# Side-chain replacements in a nanobody against a staphylococcal DUF1542 protein

The target is a DUF1542 domain-containing protein from Staphylococcus.

Target sequence: ADTILNEDANHVETTNRASQAEIDGLVTKLQAALIDNQAAIAELDAKAQEKVTAAQQSKKVTQDEVAALVTKINNDKNNAIAEINKQKSAQGVTTEKDNGIAVLEQDVITP

Starting nanobody (the binder), numbered sequentially along the chain: QVQLVETGGGLVQPGGSLKLSCAASGSDLDIPSMGWYRQAPGKQRELVATMTDDGRTYSEDSVKGRFTISRDNAKNTVYLQMNSLKPEDTAVYYCNAIIDLRYRRAYWGQGTQVTVSS

Structure prediction before any mutation:
């Protein structure tokens, strides 16, 4: 009991006191992942705005149909952003961004 | 898990026809949209045509009247009938499916070459 408690307490303290180098490495990885996420999210935002603008300028459909398509565009964008934010690698971010772009490309007017 | 397999590409003379086919494999798929993209050498991939599961279609202006998209929902299969083919239709054609498993995701085939040449 004493040995277990002492080892547990020491291990907890040691585990909870990551070195500055380990903390700096984690911050660098998180910053790199955040940078990748921000660029990918910006691409999705731009594509979604392009599709919203196209829907709003269409003369082939009613205002109710435009509103429904705009809602679909925004939902597809937000879902893609959520999946991007779950990724743990630059390749995963790119994959989910490309996925989201493809989904948004198919949010088209179908009279 | 989900695989898309294209068939039907090949070499054809200008004015000729080809029919592409693509089946999505997997159990219990909800596939709101299936379609075709193409990519010519040195160009970006572009959407060619799509079809929803309730039969509504979209086609890029350059292929309207020449290409016809259709689906067999029971087989999770999409087709592209390409008529009056022109050299500028030369590209790798990729099958695409938007599949709703928990959220809408795009899945892609490996591509099939279509070459329109004299």

All structures and binding effects here are computed rather than measured, and may be mistaken.

## Step 1: R102->G

R102->G is predicted to make the binder bind no differently, so the starting design remains the current lead. In CDR3, R102 forms a salt bridge with target E83 but also lies near the like charge of target K86. Glycine gives up both, and the attraction and repulsion may roughly cancel.

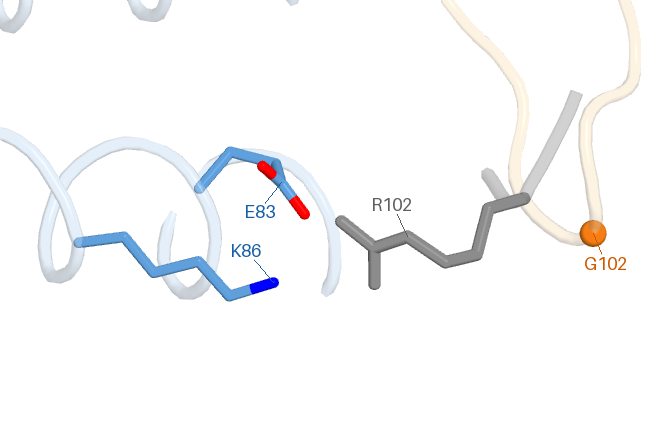
R102->G near target E83 and K86, with the old side chain gray, the new one orange and target residues blue. Dashes in these pictures mark polar contacts in a single prediction; the text goes by what most predictions agree on, which may be fewer bonds.

## Step 2: R102->G, R105->G and A106->S

Once these replacements are combined, binding is expected to fall sharply, and no reliable pose emerges. In the current lead, binder R105 pairs with target E96, and both R105 and A106 rest against target N99. Since R102->G alone is tolerated, suspicion falls on the other two CDR3 changes.

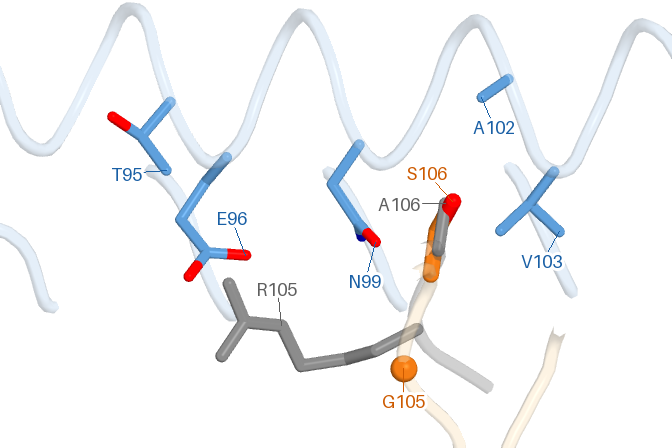
R105->G and A106->S superposed on the lead's pose, near target E96, N99 and V103.

## Step 3: I31->L, D100->S and A106->V

The modelled complex with this variant is less tight than the current lead's, and its pose is uncertain. Binder I31 in CDR1 and D100 in CDR3 have no lasting target contacts, while A106 hydrogen-bonds to target N99 through its backbone. This step cannot assign the loss to any one replacement.

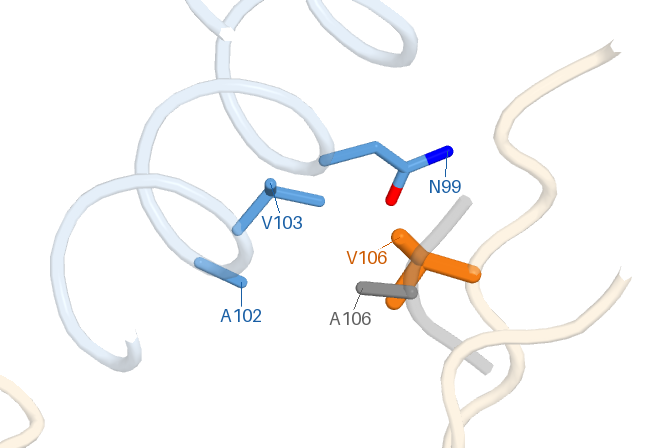
A106->V beside target N99, A102 and V103.

## Step 4: I98->N

I98->N makes predicted binding much worse, leaving no dependable pose. Binder I98, in CDR3, nestles against V103 and Q106 on a target helix. Asparagine is similar in size but polar, which suggests that this patch needs a hydrocarbon surface.

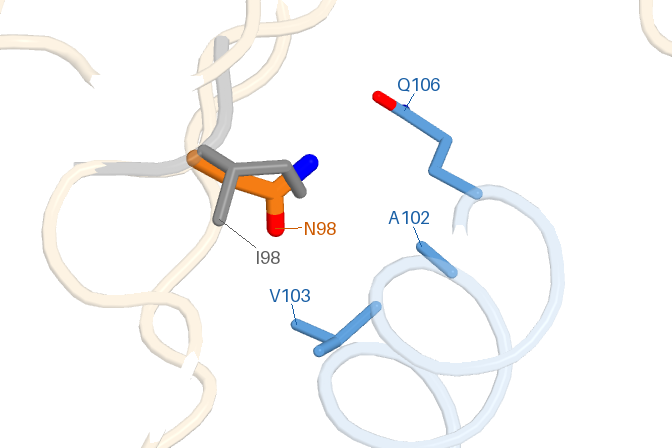
I98->N superposed on the lead's pose, near target A102, V103 and Q106.

## Step 5: A106->F

With A106->F, binding is expected to drop steeply, and the binder cannot be placed with confidence. Its alanine sits close enough to target N99 for both packing and a backbone hydrogen bond. A phenyl ring probably needs more room than the helix allows.

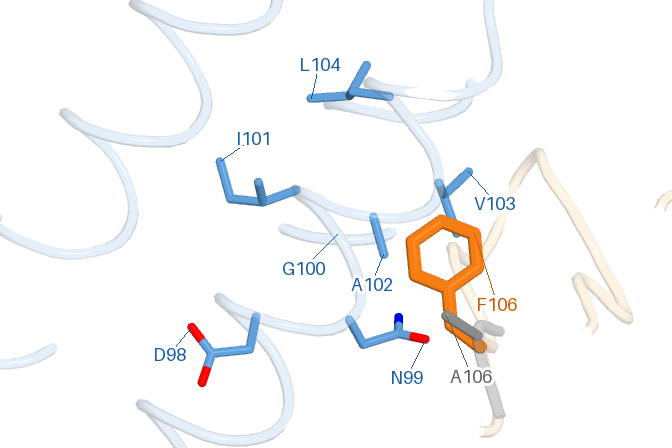
A106->F superposed on the lead's pose, beside target D98 through L104.

## Step 6: R105->G

The R105->G complex is computed to be far weaker than the current lead's, with no settled pose. Glycine can neither pair with target E96 nor cover target N99, and it may also loosen CDR3. This replacement alone would suffice to explain step 2.

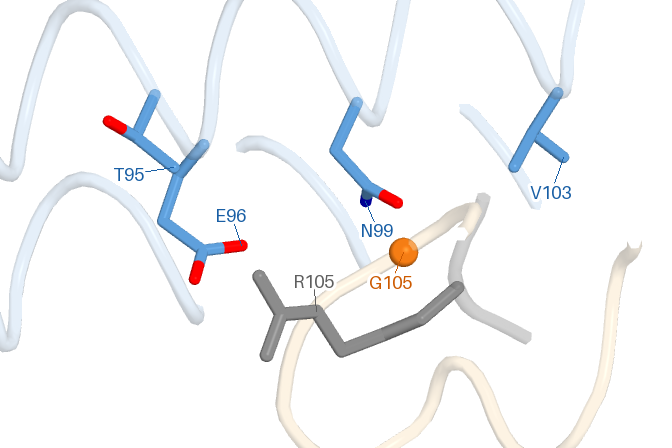
R105->G superposed on the lead's pose, near target E96 and N99.

## Step 7: R105->N

R105->N also makes the binder much worse in prediction, again without a trustworthy pose. Asparagine is less flexible in its backbone than glycine, yet still short and neutral. Arginine's reach and positive charge toward target E96 therefore seem to be what matters.

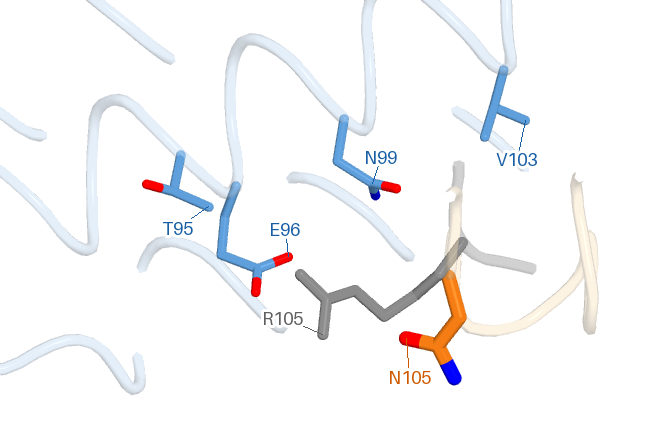
R105->N superposed on the lead's pose, near target E96 and N99.

## Step 8: M34->Q

With M34->Q, binding is expected to increase, and this variant becomes the current lead. The CDR1 methionine has no persistent target contact, and glutamine only grazes target Q106. Elsewhere, binder R104 gains packing against target D76. The contacts hardly explain the gain, which may reflect an indirect adjustment of the loops.

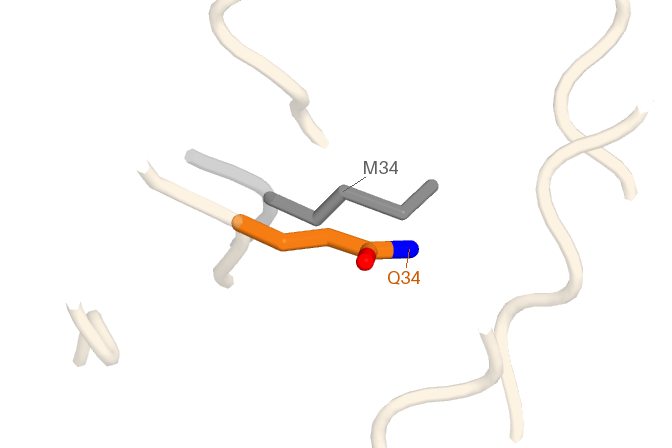
M34->Q, with no target residue close enough to draw.

## Step 9: T57->I, I98->P and R104->Y

This variant's complex is predicted to be far less tight than the current lead's, and its pose is unresolved. Binder T57, in CDR2, only brushes target T110. The other changes disturb more: I98 covers target V103 and Q106, while R104 forms salt bridges with target D76 and D107. Proline constrains the backbone and tyrosine removes the charge, so either could be costly.

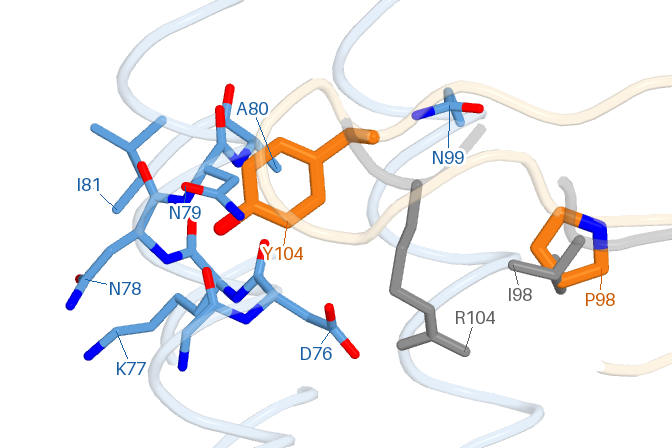
I98->P and R104->Y superposed on the lead's pose, near target D76, N79 and N99.

## Step 10: I31->L

I31->L leaves predicted binding about the same and is not kept. Neither isomer holds a contact with the target, as suits a neutral outcome. Binder R104 gains a backbone hydrogen bond to target N99, without evident benefit.

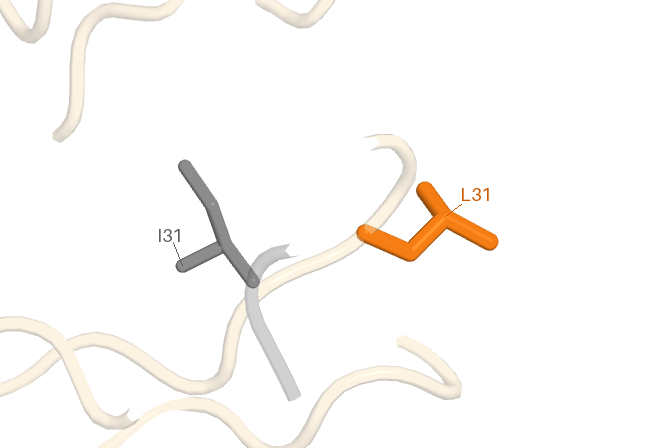
I31->L with the old binder superposed on the new pose and no target residue close enough to draw.

## Step 11: S33->I, R56->L and Y103->V

Once these replacements are made, binding is expected to decrease greatly, with no credible pose. In the current lead, binder S33 hydrogen-bonds to target Q106, and binder Y103 to target E96. In CDR2, R56 pairs with target E65 and hydrogen-bonds to the backbone of target T110. Hydrocarbon side chains cannot supply these bonds, although the individual costs remain unknown.

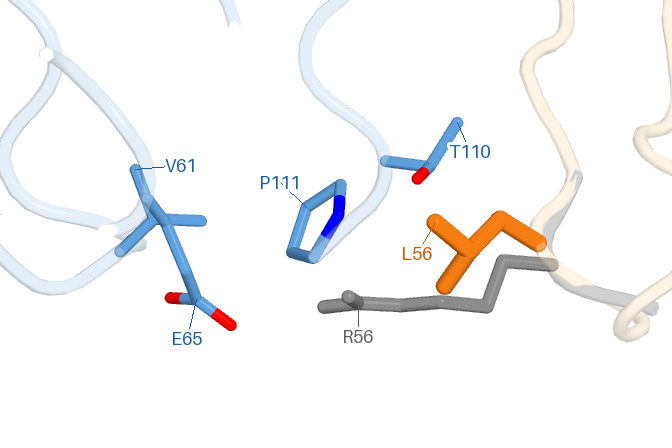
R56->L superposed on the lead's pose, near target E65, T110 and P111.

## Step 12: A106->V

The modelled A106->V complex is about as tight as the current lead's, which stays in place. Valine packs against target N99 where alanine made a backbone hydrogen bond. Binder Y37 shifts its hydrogen bond from target E105 to Q106, and binder R102 loses its salt bridge. The exchanges appear to balance, and the site evidently accommodates valine better than phenylalanine.

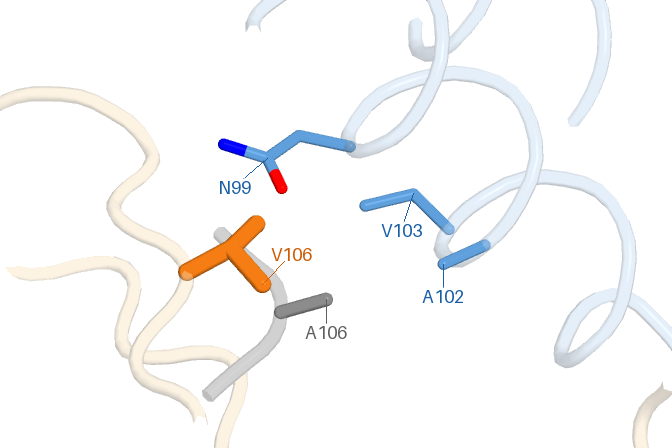
A106->V beside target N99, A102 and V103.

## Step 13: R104->W

R104->W is predicted to make binding far worse, and yields no convincing pose. Although binder R104 lies near the positive target K72, it pairs with target D76 and D107 and lies against target V103. Tryptophan offers a nonpolar surface, but a rigid, neutral ring probably suits those carboxylates poorly.

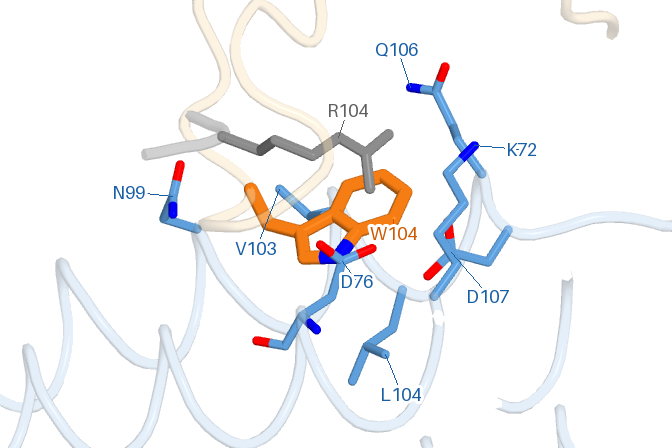
R104->W superposed on the lead's pose, near target K72, D76, V103 and D107.

## Step 14: N96->Q, R104->I and R105->I

With these CDR3 replacements, expected binding falls far below the current lead's, and the pose is undetermined. Binder N96 hydrogen-bonds to target Q106, and glutamine lengthens that side chain. The isoleucines remove the charges facing target D76, D107 and E96. Earlier single replacements make the lost arginines a likely cause, leaving the effect of N96->Q unknown.

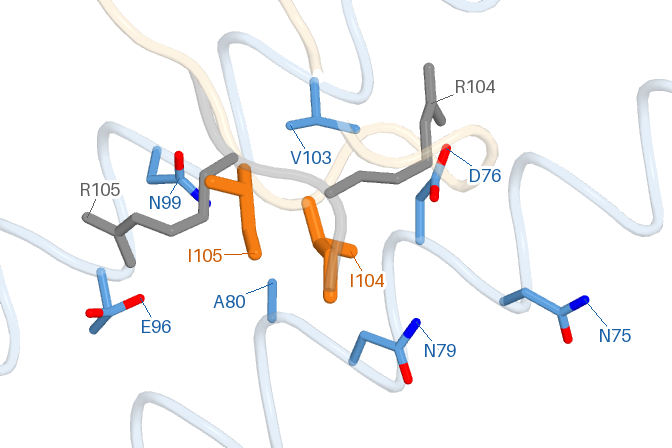
R104->I and R105->I superposed on the lead's pose, near target D76, E96 and V103.

## Step 15: I31->L, Y58->H and A106->V

This variant forms a tighter predicted complex and becomes the current lead, carrying all three replacements forward. Binder L31 stays clear of the target, V106 meets target N99, and H58 in CDR2 lies against target V108 as tyrosine did. Binder Y37 shifts as in step 12, and framework R45 gains a hydrogen bond to the backbone of target D98.

I31->L and A106->V are each neutral alone, which points to Y58->H or to the combination. Histidine is never tested by itself, so the credit remains uncertain.

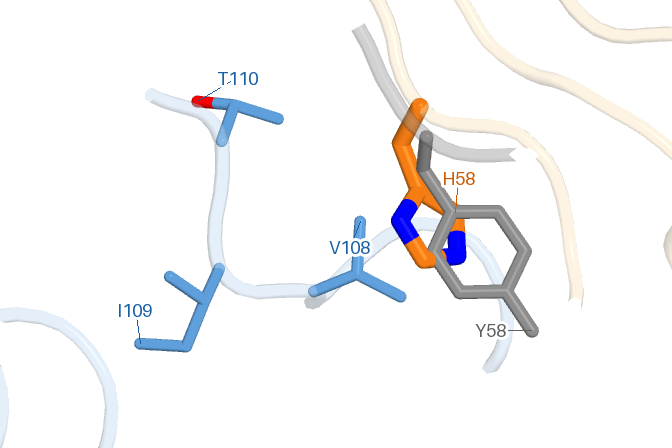
Y58->H beside target V108, I109 and T110.

## Step 16: D100->Y

D100->Y is predicted to make the binder bind better, and it is kept. The CDR3 aspartate has no stable target contact, whereas tyrosine hydrogen-bonds to target K72 and D76 and packs against D76. Its length and its hydroxyl, which can both donate and accept, plausibly suit this mixed-charge site. The gain comes despite binder Y37 losing its packing against target E105.

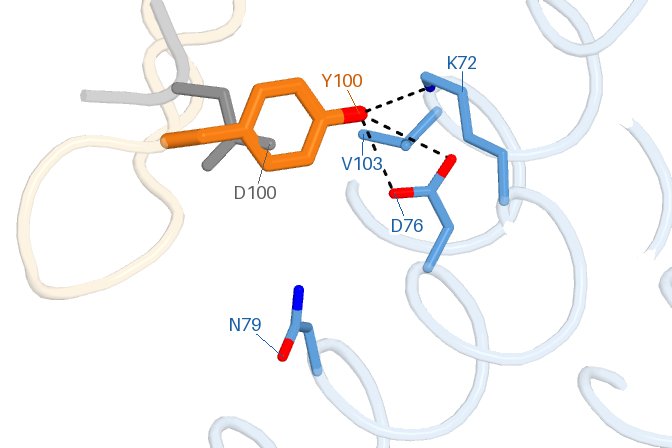
D100->Y near target K72, D76, N79 and V103.

## What this target asks of a binder

The best design carries I31->L, M34->Q, Y58->H, A106->V and D100->Y. It has a confidently modelled interface and is predicted to bind far better than the starting nanobody.

Final sequence: QVQLVETGGGLVQPGGSLKLSCAASGSDLDLPSQGWYRQAPGKQRELVATMTDDGRTHSEDSVKGRFTISRDNAKNTVYLQMNSLKPEDTAVYYCNAIIYLRYRRVYWGQGTQVTVSS

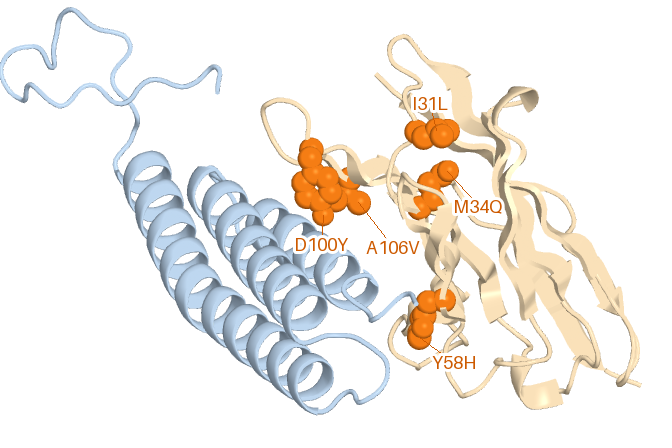
The final complex, with the target pale blue, the binder pale orange and the changed side chains as orange spheres.

The predictions favor a close fit along the target helix from N99 to Q106. Binder I98 supplies a nonpolar side chain against target V103 and Q106, while position 106 suits a small one, alanine or valine, against target N99. Binder Y37, T50 and N96 surround target Q106 with hydrogen bonds, and framework L47 and W108 add packing along the helix.

They also favor arginine at binder positions 104 and 105, near the target's acidic residues. The pairings can shift: in the final model R104 takes target E96, and R105 has no clear contact. At the edges, tyrosine at binder position 100 reaches target K72 and D76, while binder R56 and H58 hold the loop at target T110 and V108. Glutamine is preferred to methionine at binder position 34, for unclear reasons, and positions 31 and 102 tolerate the changes tried.

The modelled results argue against asparagine at binder position 98, a bulky ring at 106, neutral replacements at 104 or 105, and making 33, 56 and 103 nonpolar together.